# An antibody Fv against a bacterial protein tyrosine phosphatase

Target phosphatase: MNVLFVCTLNVARSVAAERMYRGTPGMSVRSAGTSERARRHVSATDVAWADRIVVFEDAHSRYLERTFGADVLARVTDVSVDDEFNARSPDLLAALRDSLVDVLGQPGAASAPD

Starting antibody Fv: VH: QVQLQHSGGGLEQPGGSLRISCAASGFTFSDYNMSWVRQAPGKGLQWVSTINSYGDTTHYADSVRGRFTVSRDTSKNMVYLQMNSLRVEDTALYYCVKREYRKSFWGQGTLVTVSS VL: DIQMTQSPATLSVSPGETVTLSCRASQSVSKKLAWYRHKAGQAPMILVSGASSRDSGAPARFSGSGYGTEFTLTITSLQSEDFAVYYCLQYNSSPRTFGQGTKVEVK

Structure prediction before any mutation:
């Protein structure tokens, strides 16, 4: 399963989410940003590669729809993590775990038996 | 130990201006968003404003938008709230708040009184 | 902005009772809800975050539950320091918003 994390600048939220899920069995992860000034700007190649796209606020979904067409939204999940944390915030990982585990499962864990 | 020291409160007339300040210590100031929360006499807690850790994104309650400006100075570990066009309903105890994801640390507040 | 509505506005109860406070959000806030106790003249004290995670500094008699738009705080065996105003706060969306408060007072 290919997961693309998209925030605005690709510096804090999407990078930390990618790092959190890197090495998770059955999952390949990437991150990108919606801004032209992002560390890595989201591309059509990224969107085509992704099975799931995880965003952190409504503006990210609107950008993806506007840029790649409305069909992309079927693969987009907004997990609502505000731009209230910088890359150095000790709570960023806590916010991401609260928001991502229900969507993607535990990072680095094998699939739990049901 | 987290400390948030308020200053600049006081009495002002409607239409006047006042700047309140918060000096932060005991944590890495540049890592955290900061907020102002107020409580008017006999009322509940009301969020007023937030400034992100970078200082480049600000948010305001509708009741203060266009009149209040939040800012921060990382070199001095200071958060400011510039309050212009003051109204009687702005009378409140104003708290400076260090934002963490699950909880917040609150200063003791500074009183702003707006009356004729 | 997400509107948070607390009920009841006031509870009159005796020490030792168990009480339940309610908080409703105008749209889903997932589990991103905190409860605070606010005693006059003091800074608000965090009790619960993540809807159900009790803060390490909060007494064990506090417990929270809920998801989405409906949340509760339960206080078992109410103590004298629990006569205060309680606020819910959503931190799912900016701006973070408080409910209007529930006052718990002695009967």
């Amino acid at each position: 399963m290919n997961v693309l994390f998209v925030c605005t600048l690709n510096v804090a939220r999407s990078v930390a989410a990618e790092r959190m899920y890197r090495g998770t069995p059955g999952m390949s992860v990437r991150s990108a940003g919606t801004s032209e000034r992002a560390r890595r700007h989201v591309s059509a190649t990224d969107v085509a590669w992704a099975d799931r796209i995880v965003v952190f606020e409504d503006a990210h979904s609107r950008y993806l729809e506007r840029t790649f067409g409305a069909d992309v939204l079927a693969r987009v999940t907004d997990v609502s993590v505000d731009d209230e944390f910088n890359a150095r915030s000790p709570d960023l990982l806590a916010a991401l775990r609260d928001s991502l585990v229900d969507v993607l499962g535990q990072p680095g864990a094998a699939s739990a038996p049901d | 130990q987290v400390q948030l020291q308020h200053s600049g409160g006081g009495l002002e007339q409607p239409g006047g201006s006042l700047r309140i300040s918060c000096a932060a210590s005991g944590f890495t100031f540049s890592d955290y968003n900061m907020s102002w929360v107020r409580q008017a006499p006999g009322k509940g807690l009301q969020w007023v404003s937030t400034i992100n850790s970078y200082g480049d994104t600000t948010h305001y309650a509708d009741s203060v938008r266009g009149r209040f400006t939040v800012s921060r100075d990382t070199s001095k570990n200071m958060v400011y709230l510039q309050m212009n066009s003051l109204r009687v309903e702005d009378t409140a105890l104003y708290y400076c708040v260090k934002r963490e994801y699950r909880k917040s640390f609150w200063g003791q507040g500074t009183l702003v009184t707006v009356s004729s | 902005d997400i509107q948070m509505t607390q009920s009841p506005a006031t509870l009159s109860v005796s020490p030792g009772e168990t009480v339940t406070l309610s908080c409703r959000a105008s749209q889903s806030v997932s589990k991103k809800l905190a409860w605070y106790r606010h005693k006059a003249g003091q800074a608000p004290m965090i009790l619960v975050s993540g809807a159900s995670s009790r803060d390490s500094g909060a007494p064990a008699r506090f417990s929270g539950s809920g998801y989405g738009t409906e949340f509760t705080l339960t206080i078992t065996s109410l103590q004298s320091e629990d006569f205060a105003v309680y606020y819910c706060l959503q931190y799912n969306s900016s701006p973070r918003t408080f409910g209007q408060g529930t006052k718990v007072e002695v009967k």

The Fv began on an acidic surface formed by the target loop carrying Asp82, Glu84, Asn86 and Arg88 and the following helix, from Pro90 to Asp98. Heavy-chain (HC) and light-chain (LC) residues are numbered sequentially along each chain, and residues without either prefix belong to the target. All structures and outcomes here are model predictions, untested by experiment.

Each mutant was made from and compared with the baseline, the best design up to that point.

## 1. LC K31H and LC R96Y

LC K31H with LC R96Y was computed to be unfavorable. LC Lys31 had formed a salt bridge with target Asp98, and LC Arg96 with Glu84. Neither replacement carries a dependable positive charge, and the mutant had no reliable binding geometry. Either substitution could have been responsible.

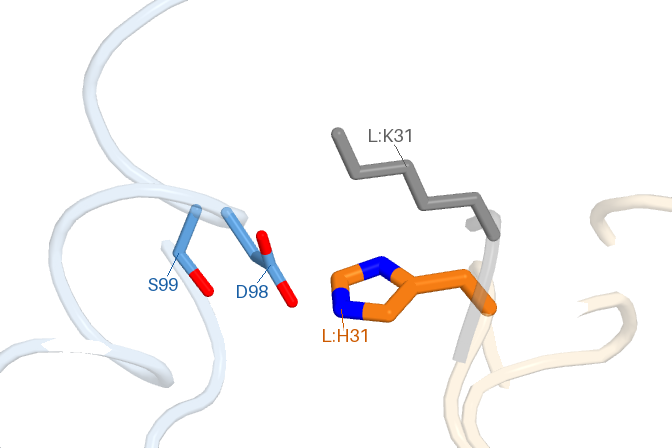
LC K31H near target Asp98 and Ser99, with the old side chain gray, the new one orange and target residues blue. Here and below, any dashes link polar atoms that lie close in one sampled model; a bond that most other predictions lack is treated as absent in the text.

## 2. HC D31H and HC Y32M

The mutant carrying HC D31H and HC Y32M was expected to be a weaker binder. In CDR-H1, HC Asp31 had paired with target Arg88 while HC Tyr32 rested against Pro90. The charge and the aromatic ring were removed together, and the model could not place the resulting Fv with confidence.

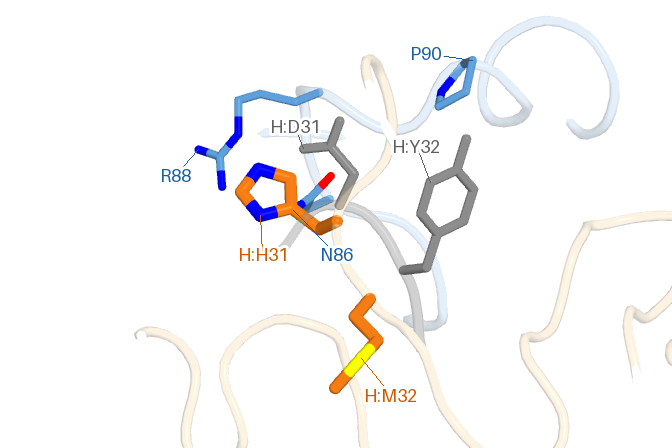
HC D31H and Y32M overlaid on the baseline pose, beside target Asn86, Arg88 and Pro90.

## 3. LC N92S

LC N92S was predicted to be neutral. Asparagine and serine at this CDR-L3 position only grazed target Ser80 and Asp82, suggesting little dependence on either side chain. LC Lys31 lost its packing against Asp98 at no evident cost, and the baseline was retained.

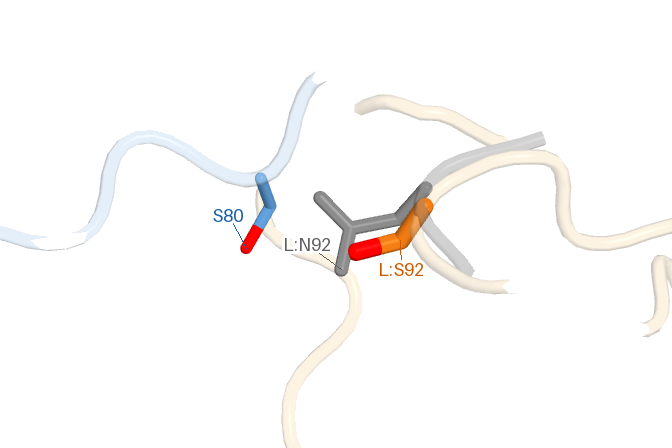
LC N92S beside target Ser80.

## 4. HC S53R, HC Y54T and HC E100Y

Combining HC S53R, Y54T and E100Y made binding less likely, by the model. HC Ser53 had hydrogen-bonded to target Asn86, with HC Tyr54 lying against the same residue. Removing HC Glu100 might have eased repulsion from Asp91, but no credible complex emerged, perhaps because the CDR-H2 contacts were disturbed.

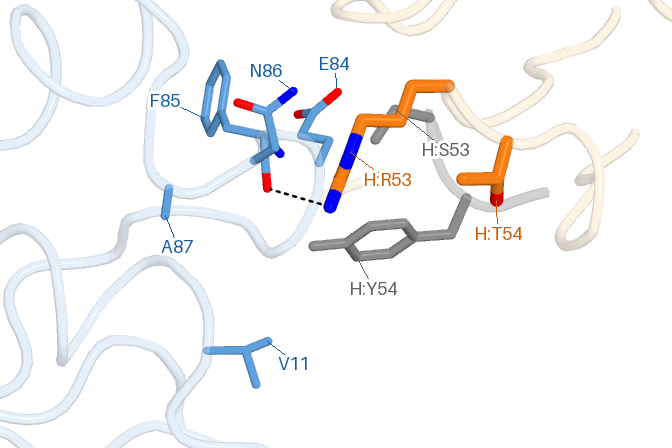
HC S53R and Y54T near target Glu84, Phe85 and Asn86.

## 5. LC S94Y

LC S94Y was predicted to be deleterious. LC Ser94 had fitted against target Asp82, hydrogen-bonding through both backbone and side chain. Tyrosine holds its hydroxyl much farther out, so it probably could not reproduce that arrangement. The mutant's placement was uncertain.

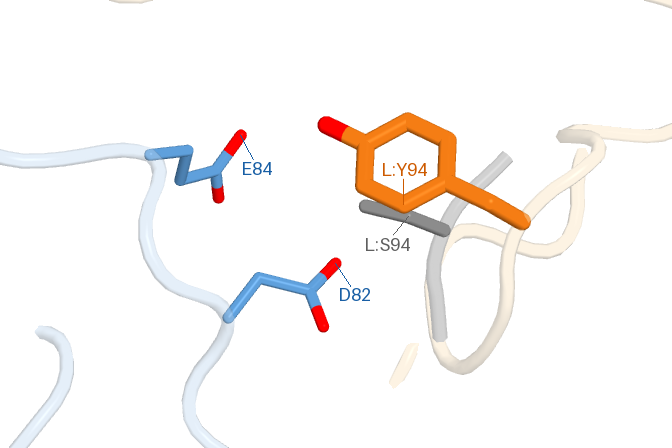
LC S94Y overlaid on the baseline pose, beside target Asp82 and Glu84.

## 6. LC S94I

LC S94I was expected to weaken binding. Isoleucine offered target Asp82 a branched hydrocarbon in place of a hydroxyl, and no trustworthy pose resulted. Together with the tyrosine mutant, this suggested that the position suited a small polar residue.

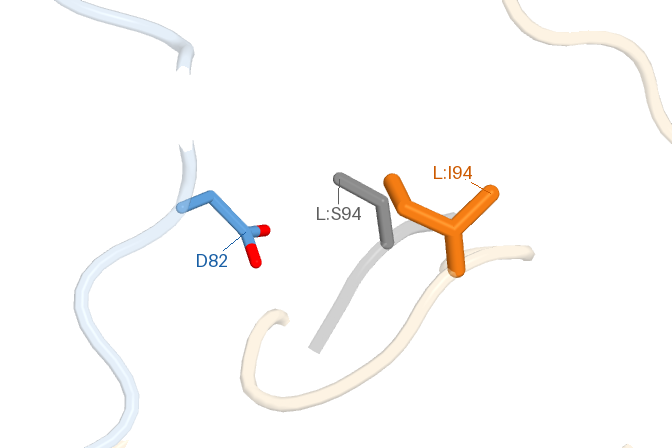
LC S94I overlaid on the baseline pose, beside target Asp82.

## 7. HC N33D, HC Y101Q and HC R102N

HC N33D, Y101Q and R102N together were computed to be unfavorable. HC Asn33 had hydrogen-bonded to the backbone of target Glu84, and HC Arg102 had paired with Asp98. HC Tyr101 had lain against Phe85 and along the helix, hydrogen-bonding to Asp91 and Asp98. Losing the ring while making the Fv more negative plausibly explained the absence of a convincing complex.

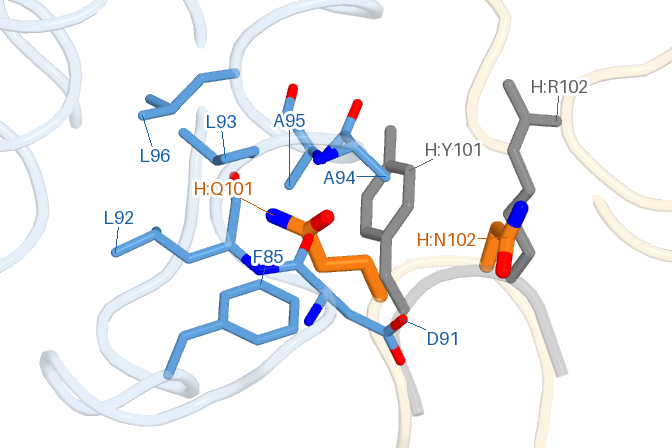
HC Y101Q and R102N overlaid on the baseline pose, near target Phe85, Asp91, Ala94 and Ala95.

## 8. HC N52R, HC E100I and HC Y101F

With HC N52R, E100I and Y101F, the Fv was less likely to bind, by the model. HC Asn52 had only brushed target Asp83, and HC Glu100 had sat near the like-charged Asp91. Phenylalanine preserved the ring of HC Tyr101 but lacked the hydroxyl for bonding to Asp98. The pose became unreliable, and no single substitution could be blamed.

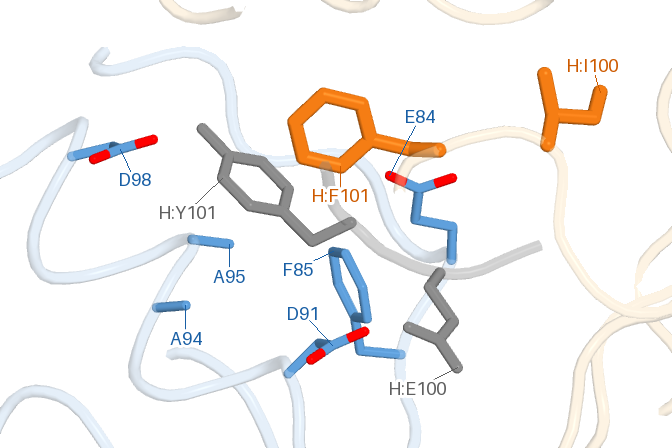
HC Y101F and E100I overlaid on the baseline pose, near target Phe85, Asp91 and Asp98.

## 9. HC E100D, HC Y101F and LC K32R

A weaker binder was expected from HC E100D, HC Y101F and LC K32R. Both charges were conserved, yet the model found no dependable pose. The missing HC Tyr101 hydroxyl was again a candidate, as was disruption of the hydrogen bonds from LC Lys32 to target Ser99 and the backbone of Val79 and Ser80.

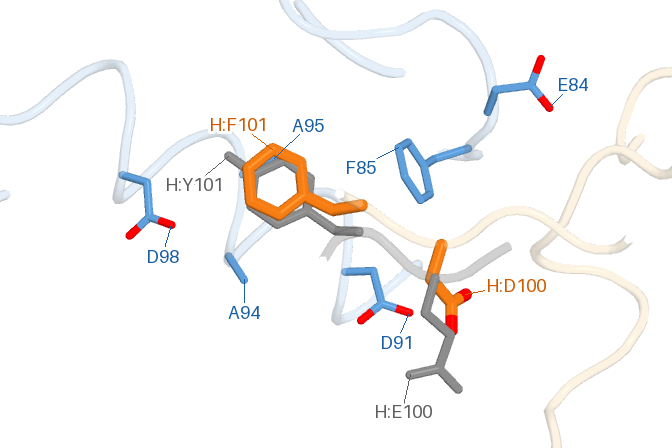
HC Y101F and E100D near target Phe85, Asp91 and Asp98.

## 10. HC Y32L

HC Y32L alone was predicted to be deleterious, leaving the binding geometry unresolved. Leucine, like methionine earlier, was hydrophobic but lacked the flat ring that had met target Pro90. The position therefore appeared to need tyrosine's shape, its hydroxyl or both.

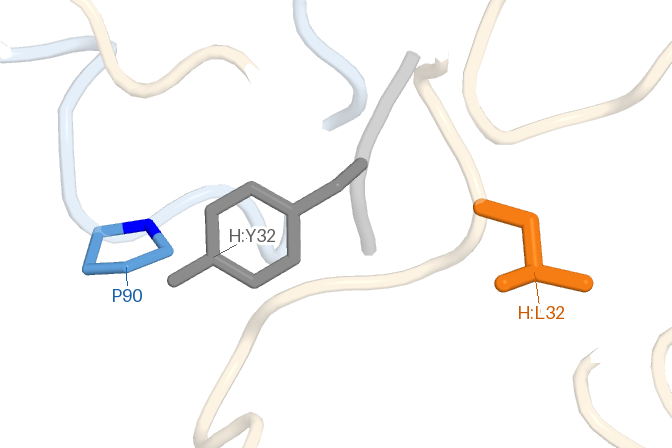
HC Y32L overlaid on the baseline pose, beside target Pro90.

## 11. HC D31L, LC K31G and LC D55A

HC D31L, LC K31G and LC D55A were predicted to be beneficial together, and this mutant became the baseline. HC Leu31 replaced the salt bridge to target Arg88 with packing against Asn86 and Arg88. LC Gly31 gave up the Asp98 salt bridge, while LC position 55 made no persistent contact before or after.

The pose shifted. HC Tyr32 left Pro90 to lie against and hydrogen-bond with Asp91, HC Tyr54 exchanged packing for a hydrogen bond to Asn86, and LC Lys32 released the Ser80 backbone. The new fit apparently outweighed the lost ion pairs, although the individual contributions were not separated.

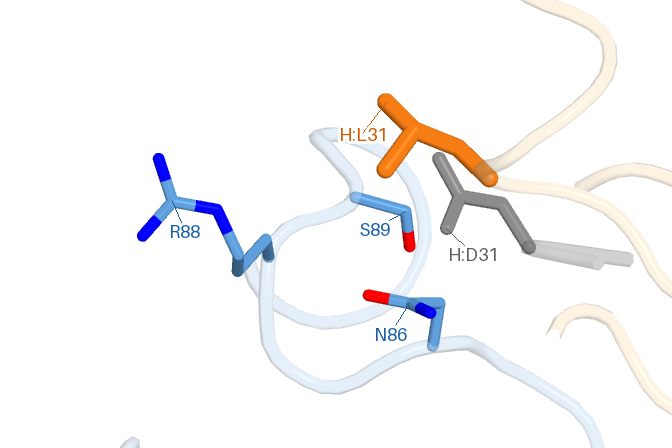
HC D31L beside target Asn86, Arg88 and Ser89.

## 12. HC L31D, HC S53T and LC G31N

The combination of HC L31D, HC S53T and LC G31N was computed to be strongly unfavorable. Restoring aspartate removed the leucine that had lain against target Asn86 and Arg88. Threonine added a methyl beside the HC Ser53 hydrogen bond to Asn86, and asparagine added bulk at LC Gly31. Any of these might have cost the mutant its well-defined pose.

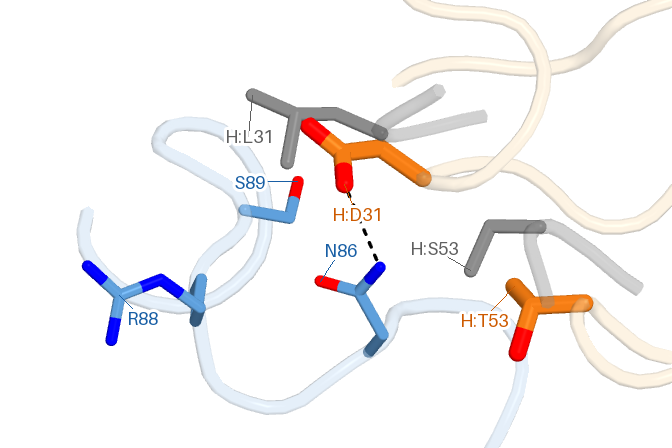
HC L31D and S53T near target Asn86, Arg88 and Ser89.

## 13. LC S53T

LC S53T was expected to give a stronger binder and was carried forward. Neither residue at this CDR-L2 position made lasting contact with the target. Elsewhere, HC Arg99 switched its salt bridge from target Glu84 to Asp82, and framework LC Tyr67 settled against Asp78. The effect seemed indirect, and the contacts did not reveal its cause.

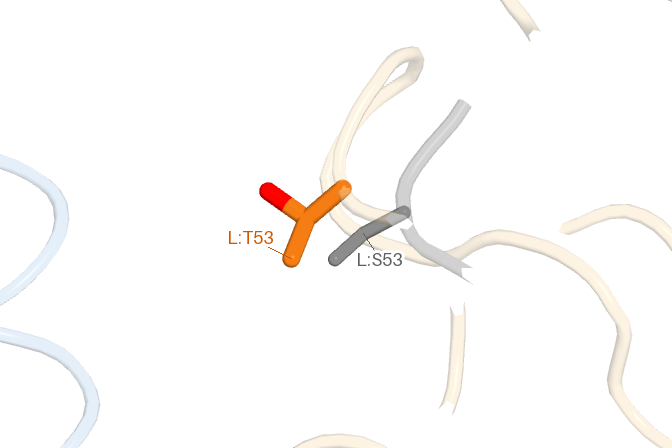
LC S53T, with no target residue near enough to be drawn.

## 14. HC L31F and HC Y54N

HC L31F with HC Y54N was much less likely to bind, by the model. HC Leu31 had by then been resting against target Arg88 and Ser89. Phenylalanine instead met Asn86 and Ser89 and formed a backbone hydrogen bond with Asn86, while the shorter HC Asn54 lost tyrosine's bond to that residue.

Hydrogen bonds from HC Asn33 to the Glu84 backbone and from LC Ser30 to the Asp58 backbone also disappeared, as did LC Tyr67 packing against Asp78. The local gain apparently could not offset losses across both chains.

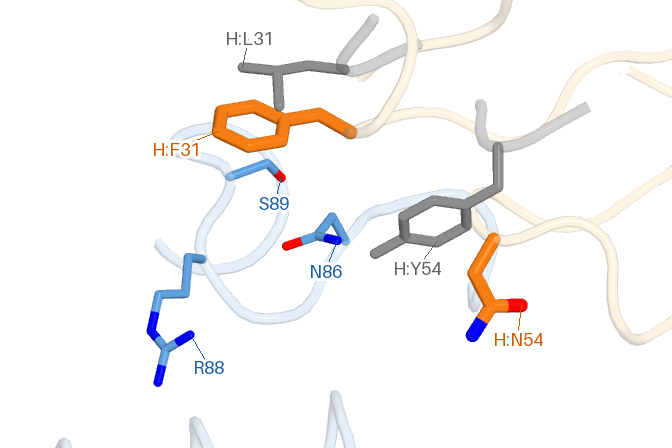
HC L31F and Y54N near target Asn86, Arg88 and Ser89.

## 15. HC R99Y and LC R96K

HC R99Y with LC R96K was predicted to be highly beneficial, making this the new baseline. HC Arg99 had paired with target Asp82, and LC Arg96 with Asp82 and Glu84. Afterwards, HC Tyr99 lay against Phe85 and LC Lys96 paired with Glu84 alone, while HC Asn33 lost its packing against Glu84. Aromatic contact and less crowding of positive charge may have suited this loop, but neither substitution was tried separately.

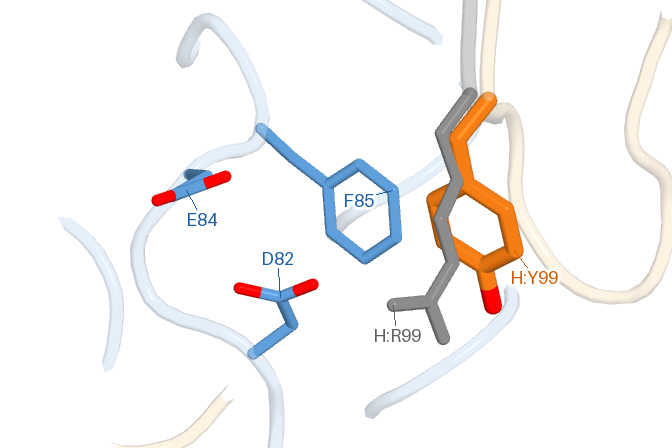
HC R99Y beside target Asp82, Glu84 and Phe85.

## 16. HC S30N, HC N33K and LC K32W

A far weaker binder was expected from HC S30N, HC N33K and LC K32W. HC Ser30 had been marginal to target Asn86, but HC Asn33 had bonded to the Glu84 backbone. LC Lys32, though near Arg13, had paired with Glu57, bonded to the Phe56 backbone and lain against Ser80. Tryptophan could not supply that charge, one possible reason the model failed to settle on a complex.

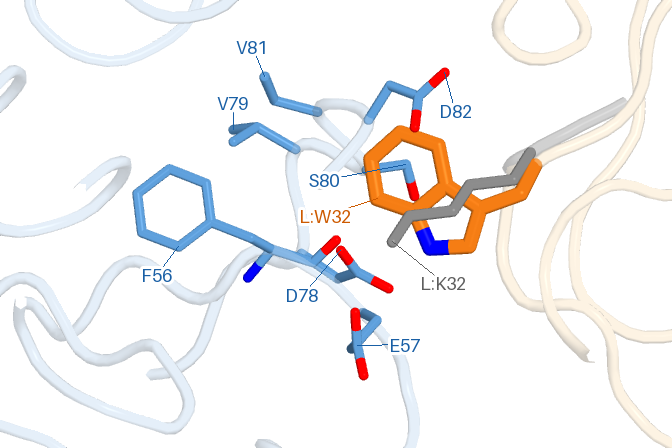
LC K32W overlaid on the baseline pose, near target Phe56, Glu57 and Ser80.

## 17. HC E100K and HC Y101F

HC E100K with HC Y101F was computed to be very unfavorable. Lysine might have turned repulsion from target Asp91 into attraction, yet no reliable pose remained. Every mutant containing HC Phe101 had fared poorly, implicating the hydroxyl bond to Asp98, but each had also replaced HC Glu100.

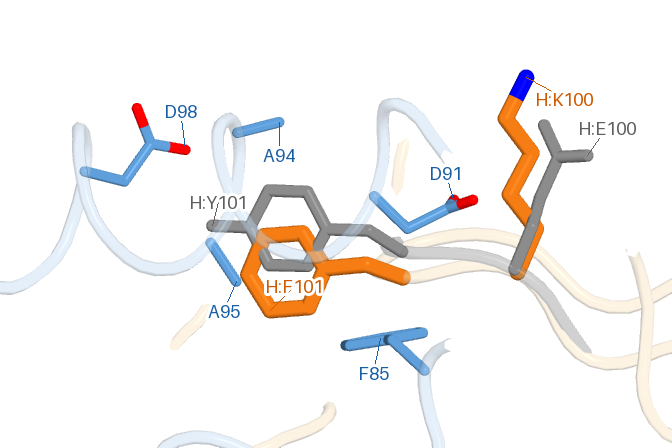
HC Y101F and E100K overlaid on the baseline pose, near target Phe85, Asp91 and Asp98.

## 18. HC S30Y, HC R102H and LC S94L

HC S30Y, HC R102H and LC S94L together were predicted to be severely deleterious. The original residues had only skimmed target Asn86, Asp98 and Glu84, respectively, so lost contacts did not readily explain the uncertain pose. Added bulk may have mattered, consistent with the earlier substitutions of LC Ser94.

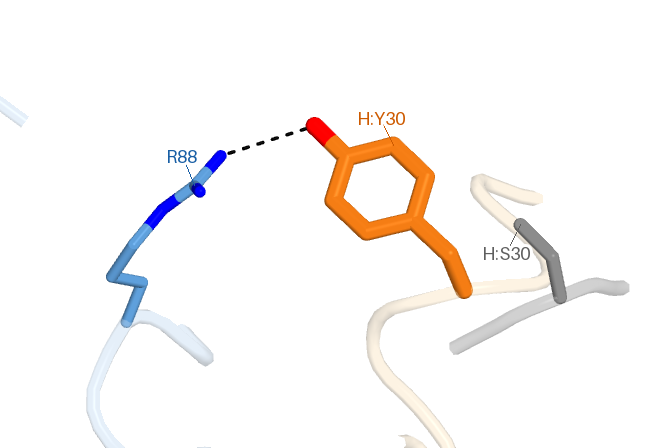
HC S30Y near target Arg88.

## What the predictions favored

Mutant 15 was the best design overall, with a confidently modelled interface and much stronger predicted binding than the starting Fv. It carried HC D31L and R99Y with LC K31G, S53T, D55A and R96K.

Final Fv: VH: QVQLQHSGGGLEQPGGSLRISCAASGFTFSLYNMSWVRQAPGKGLQWVSTINSYGDTTHYADSVRGRFTVSRDTSKNMVYLQMNSLRVEDTALYYCVKYEYRKSFWGQGTLVTVSS VL: DIQMTQSPATLSVSPGETVTLSCRASQSVSGKLAWYRHKAGQAPMILVSGASTRASGAPARFSGSGYGTEFTLTITSLQSEDFAVYYCLQYNSSPKTFGQGTKVEVK

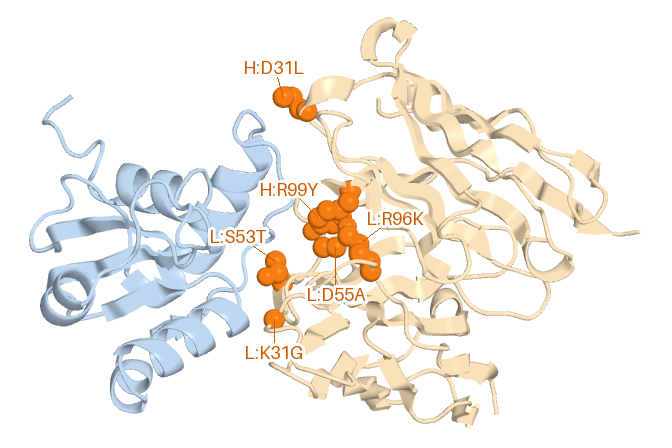
The final complex, with the target pale blue, the Fv pale orange and side chains that differ from the start as orange spheres.

On the heavy chain, the predictions favored tyrosines along the target's loop and helix: HC Tyr99 against Phe85, HC Tyr32 at Asp91, and HC Tyr101 spanning Phe85, Asp91, Ala94, Ala95 and Asp98. HC Leu31 provided an aliphatic surface for Arg88 and Ser89. Hydrogen bonds came from HC Ser53 and HC Tyr54 to Asn86, and from HC Asn33 to the Glu84 backbone.

On the light chain, the favored design placed LC Lys96 at Glu84, LC Lys32 at Glu57 and LC Tyr91 against Asp82. The hydroxyl-bearing LC Ser28, LC Ser30 and LC Tyr67 engaged the patch formed by Asp58 and Asp78, while the backbone of LC Gly31 bonded to Ser80.

The predictions argued most directly against bulky residues at LC 94 and an aliphatic replacement for HC Tyr32. Replacing HC Tyr101, HC Glu100 or LC Lys32 was also disfavored, though only in combinations. Despite the site's acidity, the model preferred aromatic packing, hydrogen bonds and well-placed lysines to the starting design's greater reliance on salt bridges.